Side-chain swaps in a minibinder against a YafQ family toxin

The binder covered a surface of helix and strand on a type II toxin-antitoxin system YafQ family toxin from Alphaproteobacteria, where hydrophobic side chains lay among arginines and glutamates. All structures and binding effects described here were computed, not measured.

Target sequence: MRRLNATSRFRKDSARLERRGLSLEKMLRIVREIRLTGSPPVSTRPHILIGDWAGHLECHIAPDWLLIYQVDDNEVLLHRTGTHSDLFG

Starting binder, 68 residues: MKSVARVLLETLLDYGDAPPAEFLRAYARYLRANGYPDATEELALEILRGSEAFEDVVAEIERRRRAQ

In silico complex, binder last:
Amino acid sequence: MRRLNATSRFRKDSARLERRGLSLEKMLRIVREIRLTGSPPVSTRPHILIGDWAGHLECHIAPDWLLIYQVDDNEVLLHRTGTHSDLFG
Amino acid sequence: MKSVARVLLETLLDYGDAPPAEFLRAYARYLRANGYPDATEELALEILRGSEAFEDVVAEIERRRRAQ
């Protein structure tokens, strides 16, 4: 299983989402899949980001709940999580 | 007040590479520090049993307990 790291901003993002009443269990389940296989479930529609986020991936924990991450054979790095408005607005 | 899931995420970020027994001890400690002062390793393990995200951790802890 890949090592897991996160940015300080991801930790703040997670706290914000919890304060809004979102269940972090969905995110934990998806993160586990990324650690095990290198990919989240297909239903999360993972895709490559460009521009300022070149080299990063995005997936959908829920319709308006995104996870931005990087992954290789050894590590998963969690960068940001939140709504489209939180991350891009 | 942090939820048990948020405490679990924080434990995972700090102890995700630790052996399962060490992870369980850390989770119980983090729970006690974050609004669950009476949390035991057994309560922490019960919470982990209810999570699909930690099936491998639970399986290893239970395997070791059966070997004792």
């Amino acid at each position: 299983m890949r090592r897991l790291n996160a940015t300080s901003r991801f930790r703040k993002d997670s706290a914000r989402l919890e304060r809004r009443g979102l269940s972090l269990e969905k995110m934990l389940r998806i993160v586990r899949e990324i650690r095990l296989t290198g990919s989240p479930p297909v239903s999360t529609r993972p895709h490559i980001l460009i521009g300022d986020w070149a080299g990063h991936l995005e997936c959908h924990i829920a319709p308006d709940w995104l996870l931005i991450y990087q992954v290789d054979d050894n590590e998963v790095l969690l960068h940001r999580t939140g709504t489209h408005s939180d991350l891009f607005g | 007040m942090k939820s048990v899931a948020r405490v679990l995420l924080e434990t995972l970020l700090d102890y995700g590479d630790a052996p399962p027994a060490e992870f369980l001890r850390a989770y119980a400690r983090y729970l006690r520090a974050n609004g669950y002062p009476d949390a035991t390793e057994e309560l922490a393990l019960e919470i982990l049993r209810g999570s699909e995200a930690f099936e491998d951790v639970v399986a290893e802890i239970e395997r070791r307990r059966r070997a004792q």

In the starting model, the binder's first helix laid Leu8, Leu9, Leu12 and Leu13 against a patch that included target Leu4, Phe10, Met27 and Leu28. A binder loop, Ser51 to Ala53, met the target helix bearing Glu25, Arg29 and Arg32. Each round made one or more swaps in the template, meaning the best binder design up to that point.

1. Predicted binding strength for the E52W variant was far lower than for the template. Binder Glu52, in a loop, had rested against target Arg29 and formed a salt bridge with it, whereas the tryptophan variant could not be placed reliably on the target. Loss of the charge pair, the added bulk, or both may have been responsible.

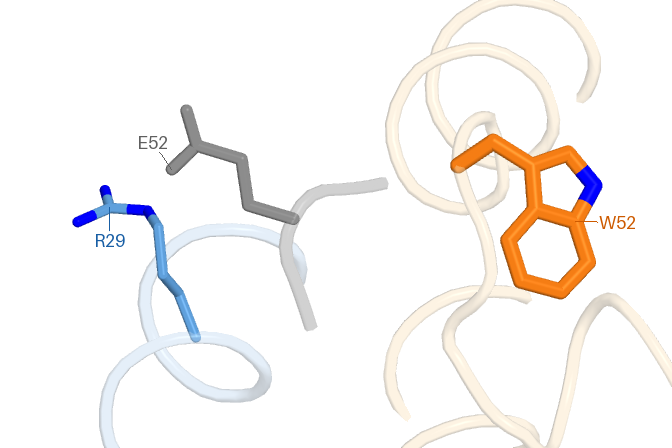
E52W beside target Arg29, with the variant laid onto the template's pose (old side chain gray, new one orange, target residues blue). Dashes in these pictures mark polar contacts in a single prediction; the text follows the consensus of the predictions, so the two can differ.

2. The E55A variant's modelled engagement with the target faded sharply. Neither glutamate nor alanine at this position in binder helix 4 held a steady target contact. Elsewhere, binder Leu9 lost target Phe10, and binder Leu13 and Asp14 lost target Arg11. The contacts did not reveal how the swap caused these changes.

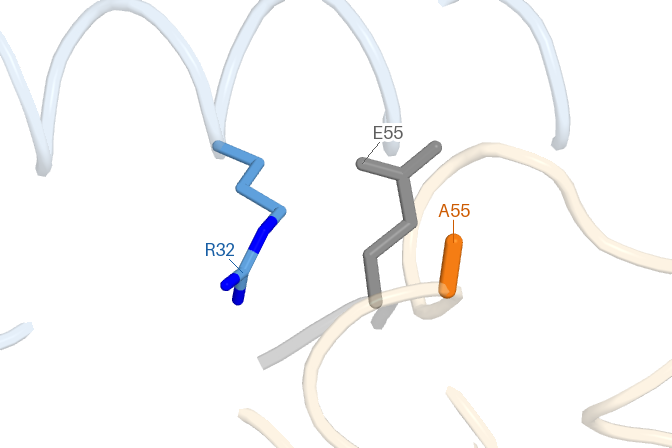
E55A, shown with target Arg32.

3. The computed effect of A5I on binding was favorable, and the variant became the template. Ala5, in binder helix 1, had only grazed target Leu24 and Leu28, while isoleucine packed against Leu24. Binder Glu10 also gained a salt bridge to target Arg11. The larger aliphatic side chain probably covered hydrophobic surface that a methyl group could scarcely reach.

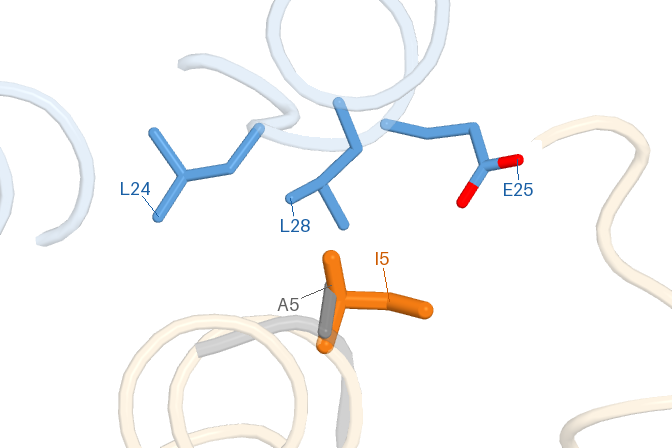
A5I, shown with target Leu24, Glu25 and Leu28.

4. V4P+E55A+V57L was expected to weaken binding greatly. None of these positions, in binder helices 1 and 4, touched the target steadily before or after. Even so, binder Leu9 and Leu13 lost target Phe10, and binder Asp17 lost its packing with target Arg3. Proline may have disturbed the first helix, although E55A had already been costly alone.

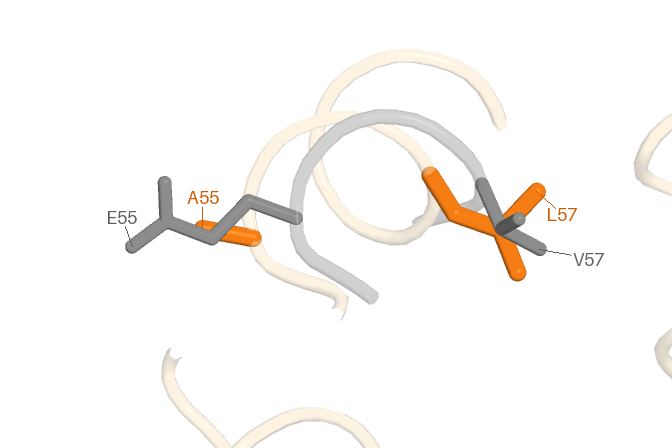
V57L and E55A, with no target residue near enough to be drawn.

5. As for R6Q+L12V+G16D, the binder was predicted to end up binding far worse. In helix 1, binder Arg6 had paired with target Glu18 and lain against target Ala15 and Leu24, while binder Leu12 had touched target Leu4. The backbone of binder loop residue Gly16 had hydrogen-bonded to target Arg35. The variant had no dependable bound arrangement, and the lost charge, shorter side chain and reduced loop flexibility could not be separated as causes.

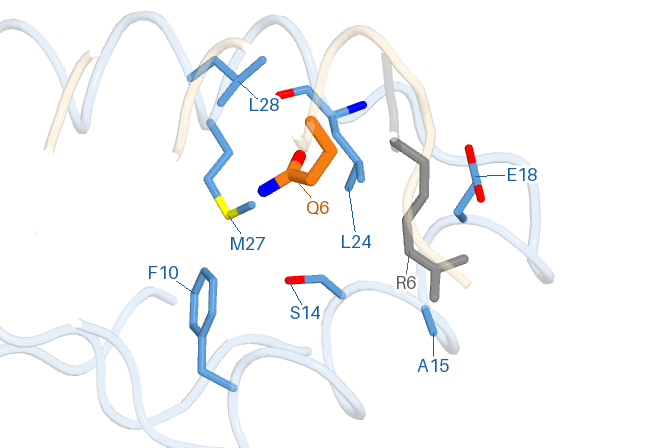
R6Q laid onto the template's pose, with target Phe10, Ser14, Ala15, Glu18, Leu24, Met27 and Leu28.

6. Computed binding strength for L12E+D14T+S51G fell far below that of the template. Binder Leu12 had packed against target Leu4, binder Asp14 had formed a salt bridge with target Arg11, and binder Ser51 had hydrogen-bonded to target Glu25. The variant's placement was uncertain. A carboxylate at a hydrophobic contact was one plausible cost, as was removal of the two polar partners.

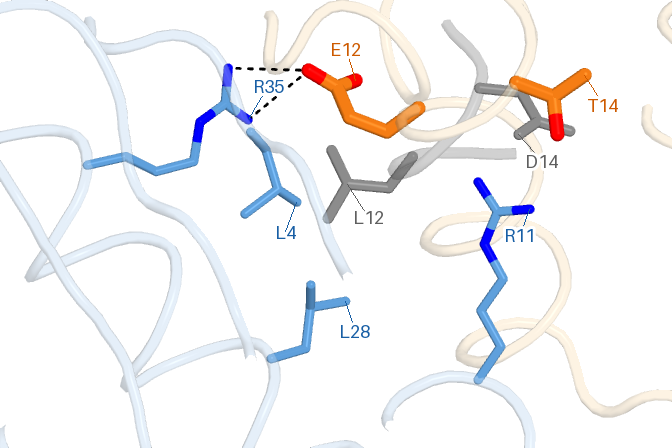
L12E and D14T, shown with target Leu4, Arg11, Leu28 and Arg35.

7. The A18S variant's predicted engagement with the target dropped steeply. Binder Ala18 lay in a loop with no lasting target contact, yet serine left the complex without a trustworthy model. The contacts offered no explanation.

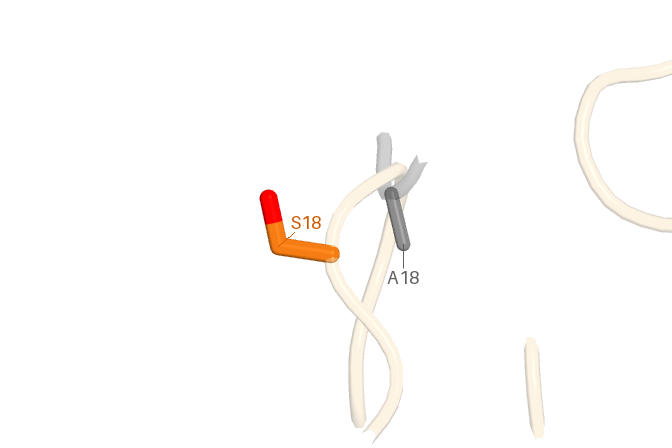
A18S, with no target residue near enough to be drawn.

8. The modelled effect of L9M+E10K+D17N on binding was roughly null, and the template was kept. In helix 1, binder Met9 retained target Met27 and Leu28 but traded Phe10 for Leu24, and binder Lys10 lacked the former salt bridge to target Arg11. In the loop, binder Asn17 stayed against target Arg3, replaced the salt bridge to target Arg35 with a hydrogen bond, and added another to the backbone of target Leu4. Contacts elsewhere also came and went, so gains may have offset losses.

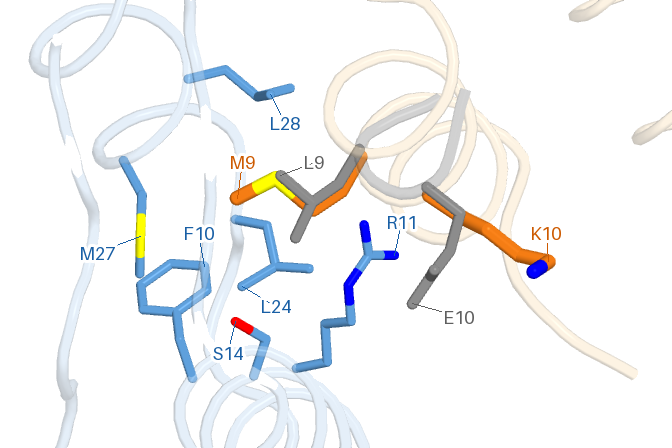
L9M and E10K, shown with target Phe10, Arg11, Ser14, Leu24, Met27 and Leu28.

9. I5L was expected to leave binding about as it was, and isoleucine stayed in the template. Binder Leu5 leaned on target Glu25 instead of Leu24. Binder Phe54 gained packing with target Leu28, while binder Leu13 lost target Phe10. This helix position apparently accepted either aliphatic shape.

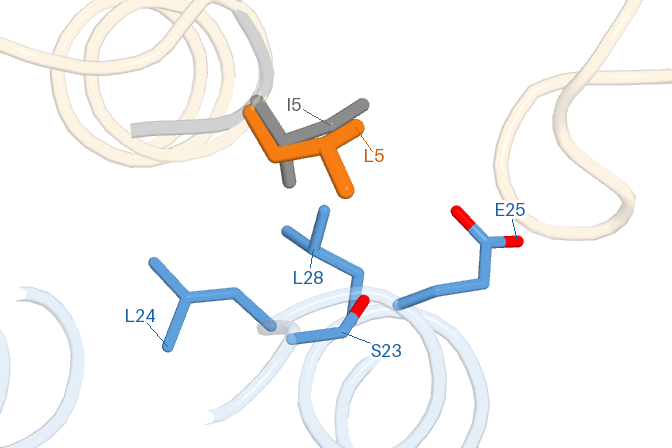
I5L, shown with target Ser23, Leu24, Glu25 and Leu28.

10. With G16A+L43R+R64Q, the binder ended up binding better in the prediction, and all three swaps entered the template. Binder Ala16 kept the loop's backbone hydrogen bond to target Arg35 and added packing against target Leu4. Binder positions 43 and 64, in helices 3 and 4, had no persistent target contact in either form. Binder Leu9 lost target Phe10, and binder Ala53 lost its backbone hydrogen bond to target Arg32. The new methyl group against a leucine was a plausible source of the gain, but no variant isolated it.

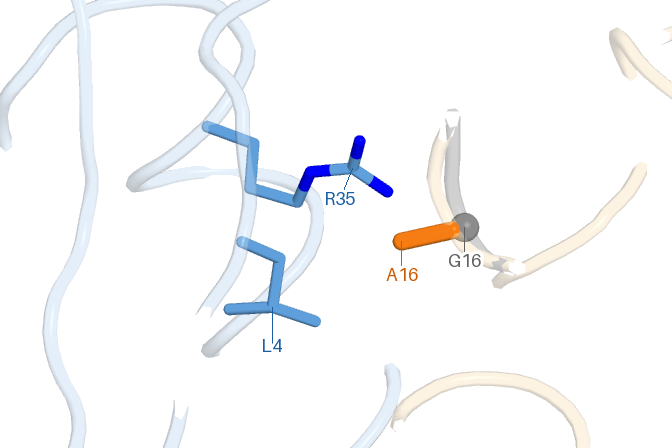
G16A, shown with target Leu4 and Arg35.

11. Predicted binding strength for L8F+A16Q+D17N was lower than for the template. In helix 1, binder Phe8 packed against target Leu28, which leucine had only brushed in this template. Binder Gln16 touched target Arg3 and Leu4 and hydrogen-bonded to the latter's backbone, while binder Asn17 scarcely reached that arginine. Both loop positions lost their bonds to target Arg35, and binder Glu52 and Ala53 lost some packing. These losses may have outweighed the new contacts.

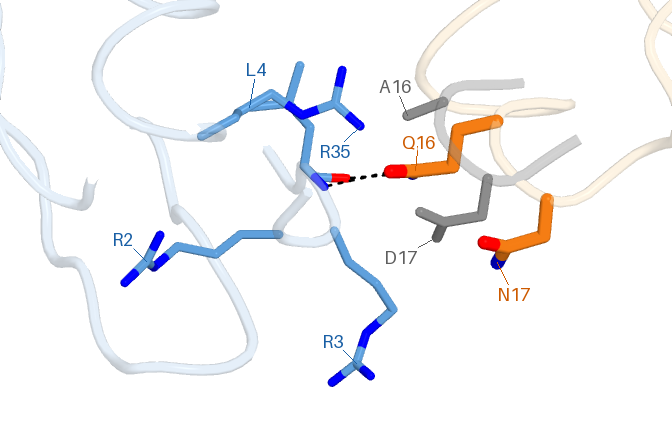
A16Q and D17N, shown with target Arg2, Arg3, Leu4 and Arg35.

12. The L9M variant's computed engagement with the target remained about steady, and the swap was not carried forward. Binder Leu9 had lain against target Met27 and Leu28, whereas methionine reached target Ser14, Leu24 and Leu28. A flexible hydrophobic side chain of similar size seemed to redistribute the packing without net benefit.

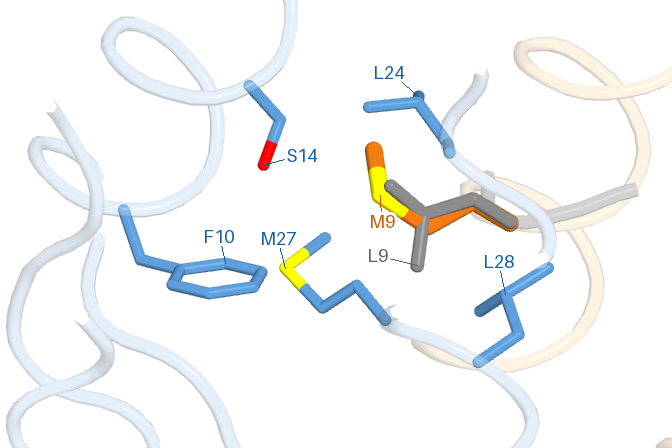
L9M, shown with target Phe10, Ser14, Leu24, Met27 and Leu28.

13. The predicted effect of D17K on binding was strongly unfavorable. Binder Asp17 had sat against target Arg3 and formed a salt bridge with target Arg35, and no reliable complex emerged with lysine. Reversing the charge beside two arginines probably turned attraction into repulsion.

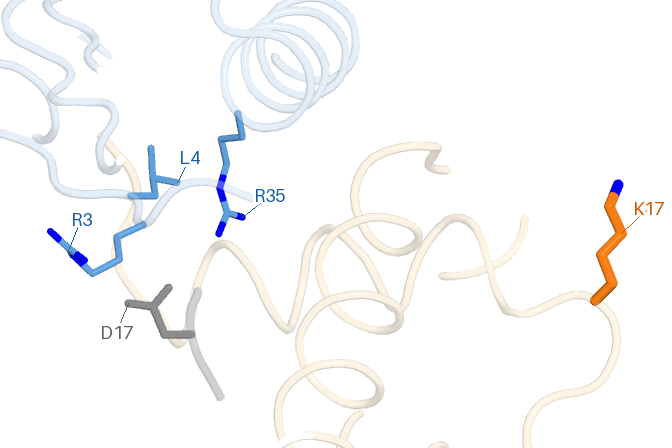
D17K laid onto the template's pose, with target Arg3, Leu4 and Arg35.

14. L12I+A16I+F54W was expected to weaken binding severely. Binder Leu12 and Ala16 had both rested on target Leu4, and binder loop residue Phe54 had lightly touched target Leu28. The variant could not be positioned with confidence. Two β-branched side chains may have fitted poorly around target Leu4, though the tryptophan could also have contributed.

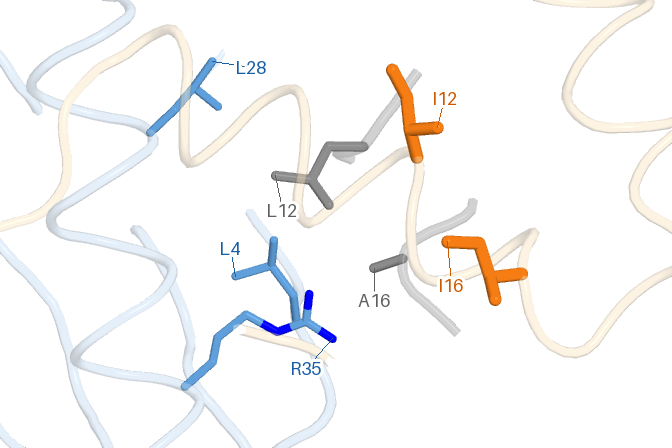
L12I and A16I laid onto the template's pose, with target Leu4, Leu28 and Arg35.

15. As for S3G+A16L+D17E, modelled binding ended up far worse. Binder loop residue Ser3 had hydrogen-bonded to target Glu18 through both backbone and side chain, while binder Ala16 and Asp17 had together engaged target Arg3, Leu4 and Arg35. No convincing bound structure was obtained. The missing hydroxyl and the longer loop side chains were all possible causes.

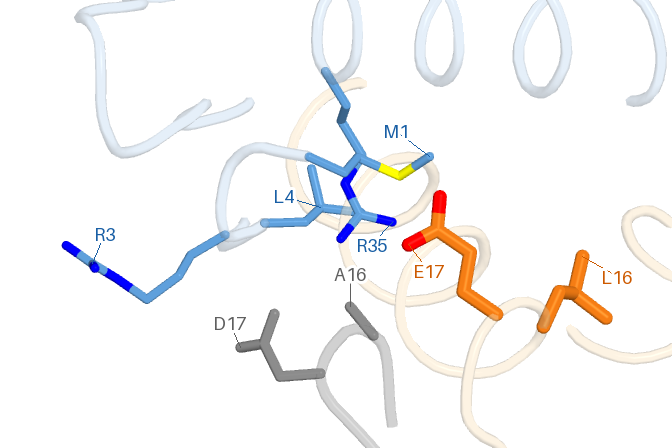
D17E and A16L laid onto the template's pose, with target Met1, Arg3, Leu4 and Arg35.

16. Computed binding strength for the L13Y variant was far below the template's. Leu13, in binder helix 1, had nestled among target Leu4, Ala6, Phe10 and Arg11, and with tyrosine the binder's position became uncertain. This largely nonpolar site probably could not accommodate a longer, rigid ring bearing a hydroxyl.

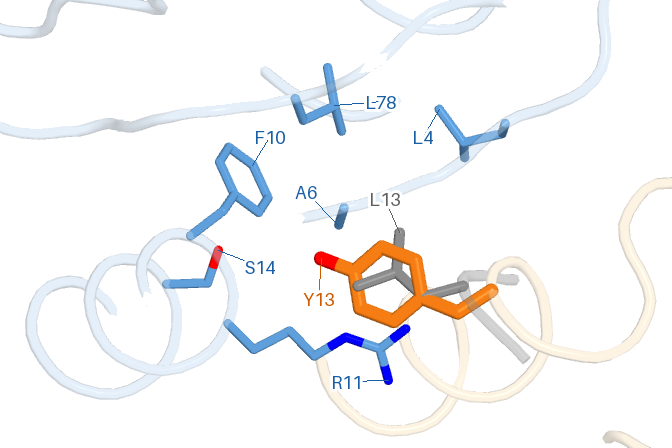
L13Y, shown with target Leu4, Ala6, Phe10, Arg11, Ser14 and Leu78.

The best design overall came from round 10 and carried A5I+G16A+L43R+R64Q. Its predicted binding was far better than that of the starting binder. Its interface was modelled with confidence and included a salt bridge from binder Asp56 to target Arg32.

Final binder: MKSVIRVLLETLLDYADAPPAEFLRAYARYLRANGYPDATEERALEILRGSEAFEDVVAEIERQRRAQ

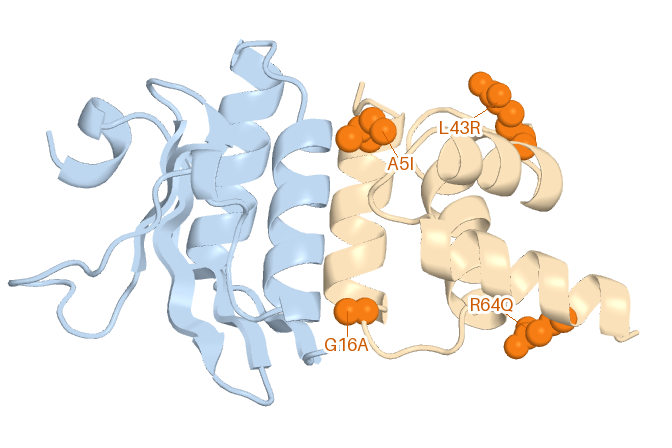
The whole final complex, with the target pale blue, the binder pale orange, and side chains that differ from the start as orange spheres.

For this target, the predictions favored an aliphatic face on the binder's first helix: isoleucine or leucine at position 5, leucine or methionine at 9, and leucines at 12 and 13 against target Leu4. Around that face, they favored complementary polar groups, with binder Ser3 and Arg6 meeting target Glu18, and binder Asp14, Asp17, Glu52 and Asp56 meeting target Arg11, Arg35, Arg29 and Arg32, respectively. Alanine suited binder position 16, where larger residues appeared only in poorer variants that also carried other swaps. The predictions argued against tyrosine at binder position 13, lysine at 17 and tryptophan at 52. They also disfavored E55A and A18S, so a binder residue without a steady target contact was not necessarily free to change.